# Designing a minibinder against YdeS

The target is the HTH-type transcriptional regulator YdeS from Conyzicola.

Target sequence, possibly one domain of the protein: MARPRNTESDALILAAAAEALLQDGYDGLVVDEIARSVGVAKTTVYRRWPTKNHLVVSVVAGWQGVVDVPNTGDEADDIANDLTTIAGGMCHVLDPAPIRRLVAELAAARMRDDDLGSAVDRLWSDRRAATAAVLERGIAGGALRRDLDPEVVTDELAGAVYYRVLITGGSLDDAYARALVRTVLAGAR

Starting binder sequence: RRRFRELAERLDGADEEELKRLAQEVVEEYKEYYDGSPEGRVIYNILKNLAKVSPKAFKKYFKRRFR

The predicted pose of the binder on its target:
């Protein structure tokens, strides 16, 4: 992965944007104010992030950090625990109100901007890969059916979370993540 | 808290190599400190990224955030 031309300035811009999203939400993220707070021209920001939404995708990517693939073992309970770790992480990332608003804005915006759509797809790819790795481990070890489609199971887990984010507004906590995984795996054994 | 203010002061006195080491130390300490809240996780990821990319940017952000 290529690094930005000025990594210090970019990192400070992303940190300021992340703070603005936490404090003031999506509508409160103002590129001019971010640039001023970091001490750069707004043209410097727009050169790197052509739109506000590109900046927001980069912020969310930074919030996820490195997505580790959990591995507590090969038994059915280990697979369930590892998936619950992944689903719980997704719930924690997506639960804050500013993030939910952001997900809705990005879902709409990507429909009109293929480059943004590719950036959004990359945003979630590590978590999808981690989920797939755990599911494949469960299939290989016999805890899960051999005919299981990991992509469908991943969609069930992520889809239920996004349904709460975009539609119902429901809570995204550890209890939900555990119940969701348990329900999905009942069909996968 | 008071511990993070103390860490900010140590960052002020650090040369470049010491700053790299201290930044990583601070990231690990914050990881154990925060309560698992969504806000805490966002701050942790900001600190972790800054420490990796630029210890100077890390110092600037940390001092501002925890002064």
């Amino acid at each position: 992965m290529a690094r930005p031309r000025n990594t210090e300035s970019d990192a400070l811009i992303l940190a300021a944007a992340a703070e603005a999203l936490l404090q003031d939400g999506y509508d409160g993220l103002v590129v001019d104010e971010i640039a001023r707070s970091v001490g750069v021209a707004k043209t410097t920001v727009y050169r790197r992030w052509p739109t506000k939404n590109h900046l927001v995708v980069s912020v969310v990517a930074g919030w996820q950090g490195v997505v580790d693939v959990p591995n507590t073992g090969d038994e059915a309970d280990d697979i369930a625990n590892d998936l619950t770790t992944i689903a719980g992480g997704m719930c924690h990332v997506l639960d804050p109100a500013p993030i939910r608003r952001l997900v809705a804005e990005l879902a709409a915006a990507r429909m009109r901007d293929d480059d943004l759509g590719s950036a959004v797809d990359r945003l979630w790819s590590d978590r999808r890969a981690a989920t797939a790795a755990v599911l494949e481990r469960g299939i290989a070890g016999g805890a899960l059916r051999r005919d299981l489609d990991p992509e469908v199971v991943t969609d069930e887990l992520a889809g239920a979370v996004y349904y709460r984010v975009l539609i119902t507004g429901g809570s995204l906590d550890d209890a939900y993540a555990r119940a969701l995984v348990r329900t999905v795996l009942a069909g996968a054994r | 808290r008071r511990r993070f203010r103390e860490l900010a002061e140590r960052l002020d006195g650090a040369d470049e190599e010491e700053l790299k080491r201290l930044a990583q130390e601070v990231v690990e300490e914050y990881k154990e400190y925060y309560d698992g809240s969504p806000e805490g996780r966002v701050i942790y990821n900001i600190l972790k990224n800054l420490a990796k990319v630029s210890p100077k940017a890390f110092k600037k952000y940390f001092k501002r955030r925890f002064r």

All structures and changes in binding described here are computational predictions, not measurements.

## Binder helix 3 and the target's P96 region

The first variant makes the replacement K48->M in binder helix 3, where the lysine has no lasting contact with the target. It scores level with the starting design, which remains the reference, the best design so far. Methionine finds no steady partner either, which probably explains the indifference.

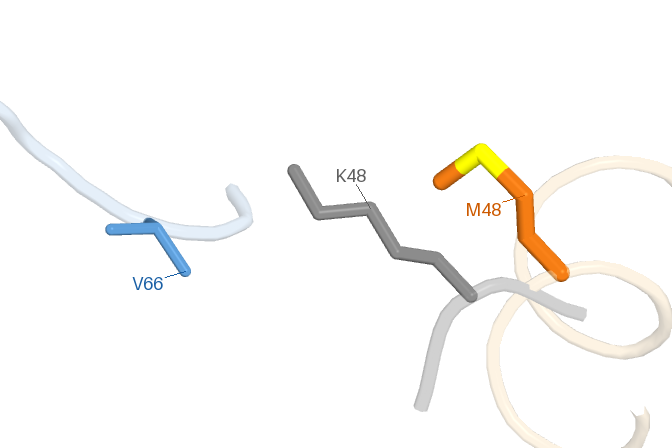
K48->M near target V66, with the old side chain in gray, the new one in orange and target residues in blue. The close-ups each come from a single predicted structure, whose polar contacts are dashed; a bond that most other predictions lack is treated as absent in the text.

Near the start of the same helix, P38->D replaces a proline that rests against target loop residue P96. The calculation favors this variant, and it becomes the reference. D38 lies against target P96 and P98 and hydrogen-bonds to the backbone of A97, a bond that a proline side chain cannot make and a plausible source of the gain. Other contacts shift too: binder R41, N49 and L50 now meet target P96, G62 and A15, respectively, while binder N45 loses its hydrogen bond to the backbone of target W63.

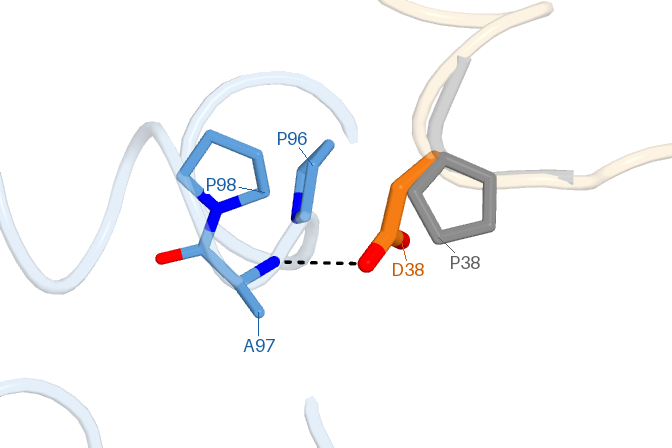
P38->D with target P96, A97 and P98, the old binder laid onto the new pose.

## The aromatic residues: binder Y61 and target W63

In binder helix 4, Y61 lies against target A15 and E19 and hydrogen-bonds to the glutamate. The replacement Y61->H is predicted to impair binding. Histidine keeps the same partners and the hydrogen bond, so its own contacts do not explain the loss. Its smaller, more polar ring may cover the site less well. Elsewhere, binder L50 leaves target A15, and binder D38 comes close to the like charge of target D95.

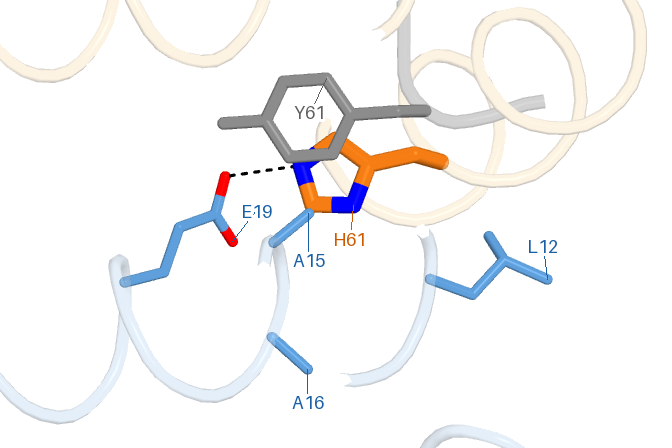
Y61->H with target L12, A15, A16 and E19.

Y61->G removes the side chain facing target A15 and E19 altogether. This variant scores below the reference. Glycine only grazes target L12, and new hydrogen bonds from binder N49 and S54 to target G62 and E8 apparently cannot make up for the missing ring and hydroxyl. Glycine also tends to destabilize helices.

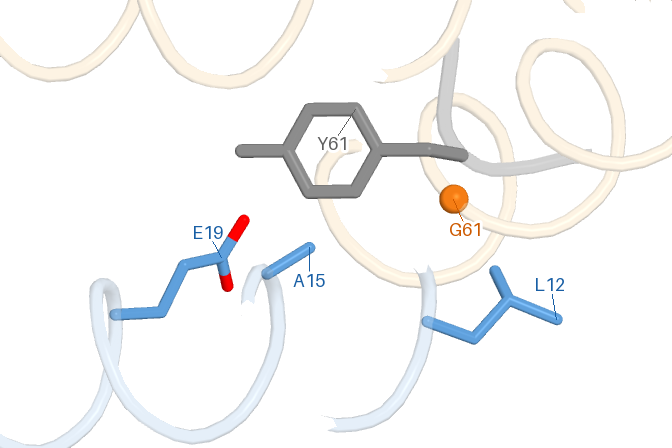
Y61->G with target L12, A15 and E19.

Back in helix 3, N45->L replaces an asparagine that sits against target W63. The modelled interface improves greatly, and the reference now carries both D38 and L45. Leucine meets the same tryptophan, while binder R41 gains contact with target D95. The likely reason is a better chemical match. An amide is costly to bury without a hydrogen-bond partner, and N45 has none on the target once D38 is in place, whereas leucine offers the indole ring a hydrophobic surface of similar size.

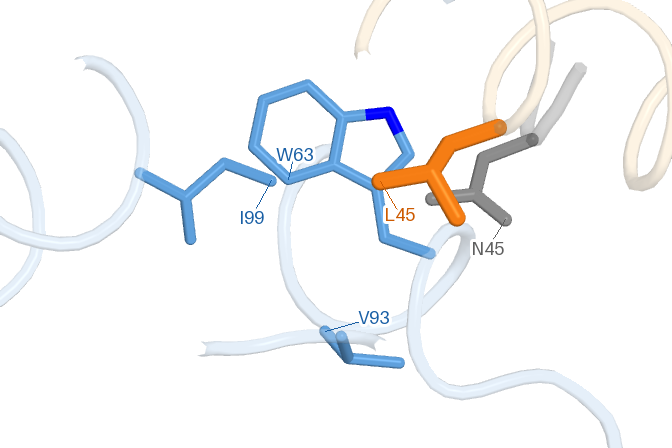
N45->L with target W63, V93 and I99.

The next variant combines L45->K, N49->Q and K60->Y. In the reference, L45 touches target W63, N49 touches target G62, and K60 lies along target E8 and L12, forming a salt bridge with E8. The combination is a much poorer predicted binder. K45 reaches target W63, V93 and I99, Q49 stays on G62, and Y60 keeps only L12. A charge among hydrophobic side chains and a lost salt bridge are both plausible costs, but their shares cannot be separated.

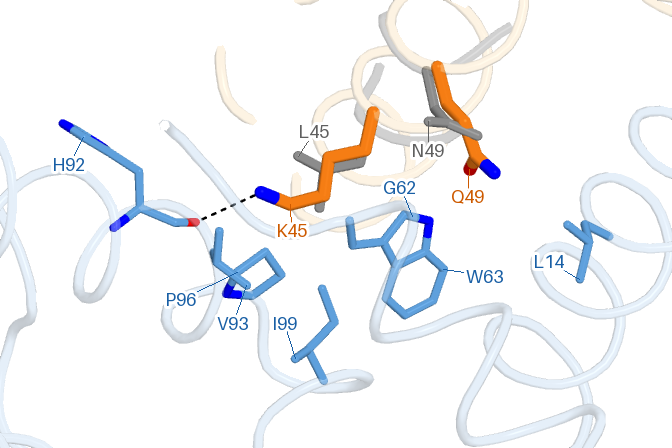
L45->K and N49->Q with target residues including G62, W63, V93 and I99.

## Along the target's first helix

K56->Q removes the charge from a helix 4 lysine that leans on target E8. Predicted binding is essentially unchanged, and the reference keeps K56. Glutamine touches E8 as well, suggesting that this contact does not depend on a positive charge.

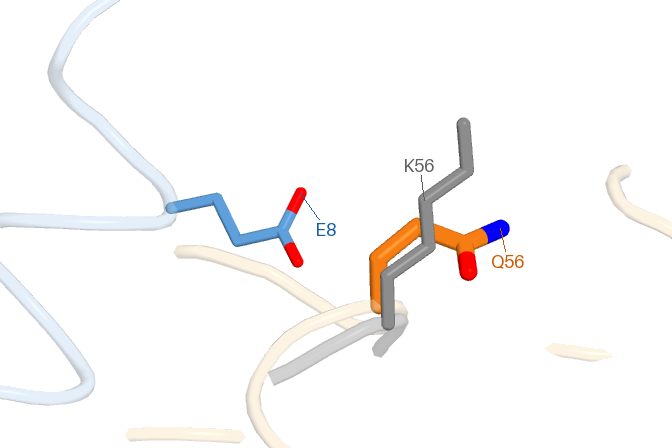
K56->Q with target E8.

V53->L, K56->N and K60->A come together. Binder V53 only brushes target T7 and A11, while both lysines touch target E8, with K60 supplying the salt bridge and a contact with L12. The variant scores about the same as the reference and is not carried forward. L53 settles on target A11, N56 hardly reaches E8, and A60 has no steady partner. The salt bridge may be worth little, or the added packing may offset its loss.

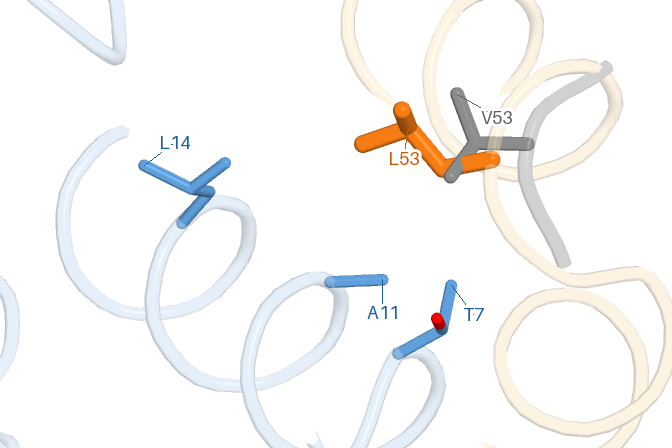
V53->L with target T7, A11 and L14.

Binder L50 covers target A11 and A15. The replacement L50->K is strongly disfavored by the calculation. No reliable bound arrangement emerges, so new contacts cannot be described. The alanines offer nothing to balance a charge, and probably need a nonpolar partner.

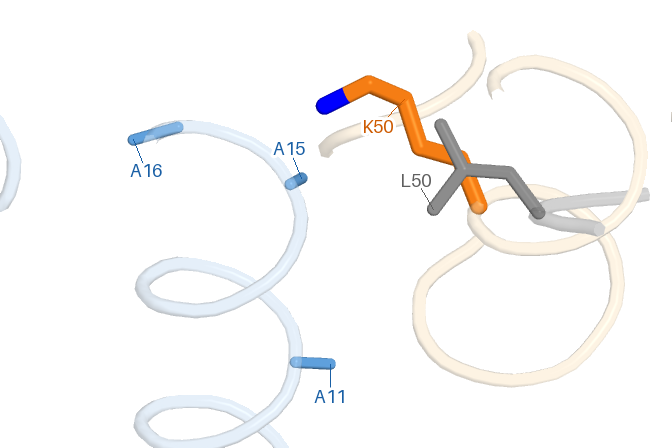
L50->K with target A11, A15 and A16.

## Across the face of binder helices 3 and 4

D38->N, I43->V and L50->V all fall in helix 3. In the current reference model, D38 rests on target P98, I43 skims target E19, and L50 spans target A11 and A15. The modelled interface deteriorates sharply. N38 touches target P96 and P98, V43 has no steady contact, and V50 scarcely reaches the alanines. Valine may be too short at position 50, although the other replacements could also contribute.

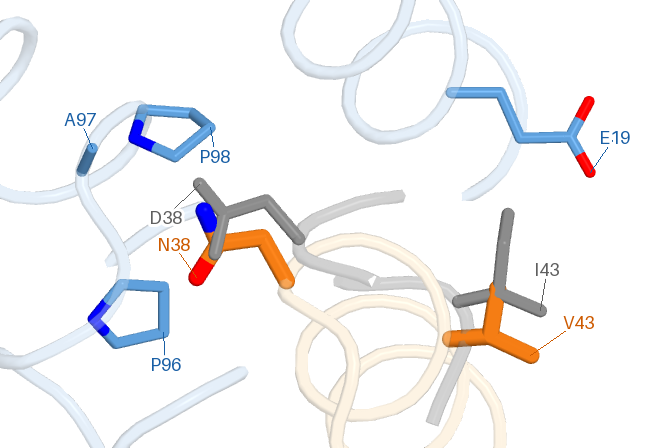
D38->N and I43->V with target E19, P96, A97 and P98.

K56->R puts a different positive side chain in place of the lysine beside target E8. The calculation has no clear preference, so the reference stands. Arginine makes the same contact as lysine and glutamine, which suggests a tolerant position.

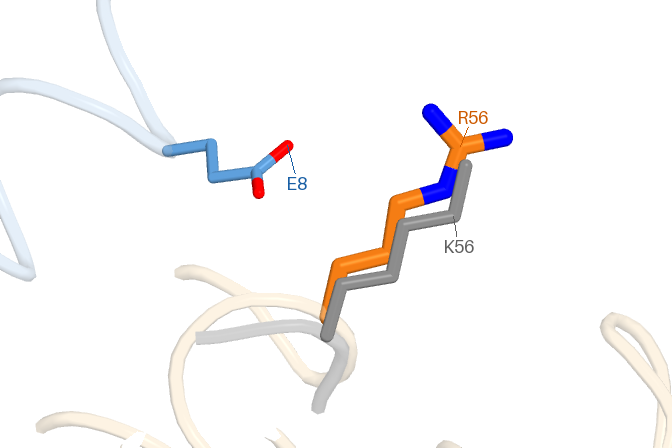
K56->R with target E8.

Another variant joins L45->F, S54->K and Y61->R. These replace the leucine on target W63, a loop serine lightly touching target T7, E8 and A11, and the tyrosine on target A15 and E19. It scores far below the reference, and the binder cannot be placed on the target with confidence. Disturbing positions 45 and 61 together may remove too much support, but no single replacement can be blamed.

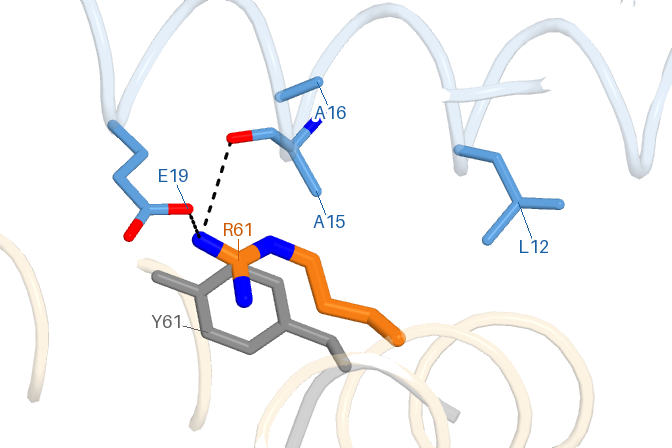
Y61->R with target L12, A15, A16 and E19.

Y61->I exchanges the tyrosine on target A15 and E19 for a branched aliphatic residue. The result is a poorer predicted binder. Isoleucine touches target L12 and A15 but gives up E19, and binder A57 and K60 no longer pack against target E8. Taken with histidine and glycine, this suggests that the site favors a large ring together with a hydrogen-bonding group, as tyrosine provides.

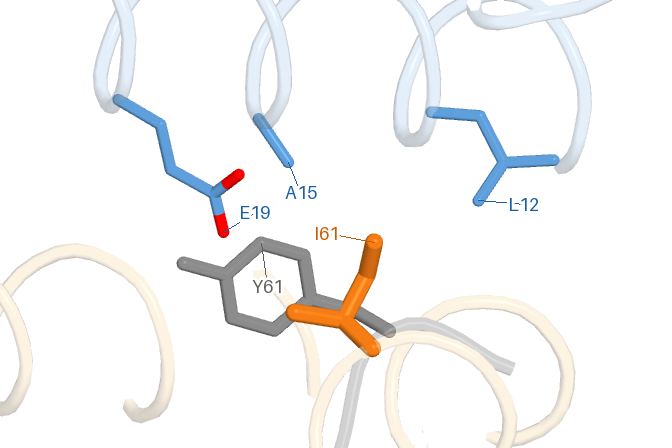
Y61->I with target L12, A15 and E19.

D38->K, E39->V and K52->R alter both ends of helix 3, where D38 meets target P98, E39 meets target L22, and K52 just reaches target V66. Together they are predicted to impair binding severely. K38 shifts to target P96, V39 stays on L22, and R52 only brushes G62, G65 and V66. Binder R41 moves from target D95 to H92. The charge reversal at position 38 is a reasonable suspect, given the earlier gain from aspartate, but this variant does not isolate it.

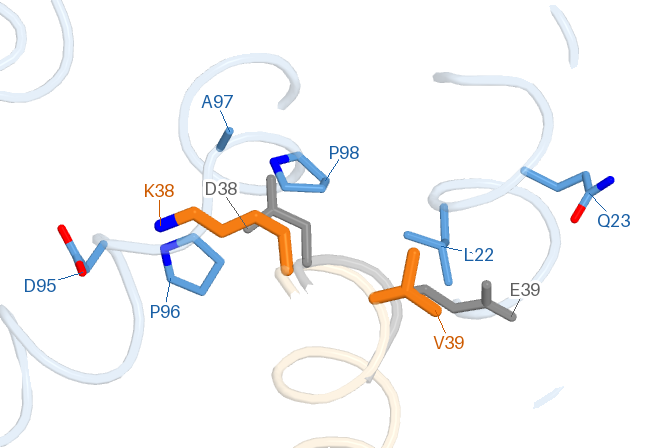
D38->K and E39->V with target L22, Q23 and D95 through P98.

## Binder helices 2 and 4

L22->K and V27->A change binder helix 2 residues that have no steady contact with the target, and the accompanying R64->K changes a helix 4 arginine that grazes target E19. This variant scores above the reference and takes its place, with all three replacements kept. Binder K22 and A27 still have no steady target partner, and K64 only skims target S37. The contacts do not explain the gain; an indirect effect on how the binder's helices sit together is possible.

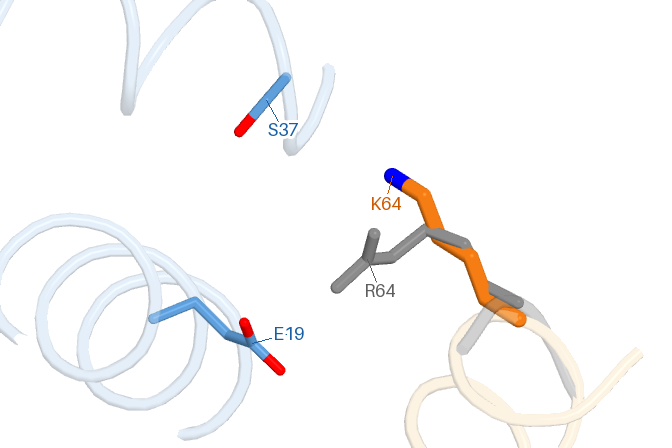
R64->K with target E19 and S37.

A57->L enlarges a helix 4 alanine that sits against target E8 and L12. The calculation strongly disfavors it. Leucine touches the same residues, but binder I46, K48 and L50 lose their contacts with target A15, V66 and A11, respectively, while binder V53 gains one with A11. The larger side chain probably acts as a wedge, lifting part of helix 3 off the target.

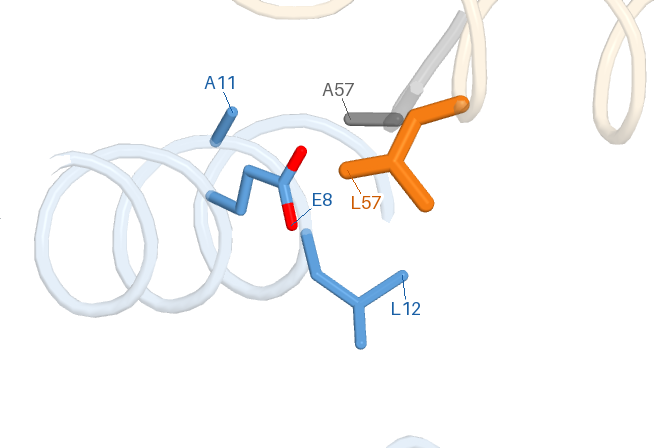
A57->L with target E8, A11 and L12.

## The interface as a whole

The best design carries L22->K, V27->A, P38->D, N45->L and R64->K, and it is a far better predicted binder than the starting design.

Final binder sequence: RRRFRELAERLDGADEEELKRKAQEVAEEYKEYYDGSDEGRVIYLILKNLAKVSPKAFKKYFKKRFR

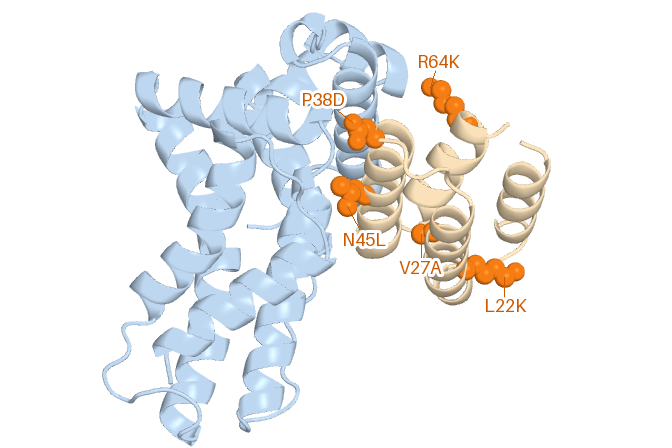
The final complex, with the target in pale blue, the binder in pale orange and the side chains that differ from the start as orange spheres.

The predictions favor a binder whose helix 3 presents a hydrophobic face to YdeS. Leucine at position 45, against target W63 and V93, gives the clearest gain from a single replacement, and leucine at position 50 suits target A11 and A15. Binder V42 and I46 extend this face in the model, although neither is varied.

Around that face, the calculation prefers aspartate at binder position 38, beside target P96 and P98. Its hydrogen bond to the A97 backbone appears in the final model, though not in every earlier one. In helix 4, the preferences are a small residue at position 57, against target E8 and L12, and tyrosine at position 61, covering target A15 and hydrogen-bonding to E19. Binder R41, K60 and R65 form modelled salt bridges with target D95, E8 and E19, respectively, but their individual worth is untested. Binder positions 48 and 56 tolerate the replacements tried.

The predictions argue against lysine at binder position 50, extra bulk at 57, and smaller substitutes for the tyrosine at 61. With less certainty, because the evidence comes from combined replacements, they also discourage a charge at 45, a shorter side chain at 50, and giving up the aspartate at 38.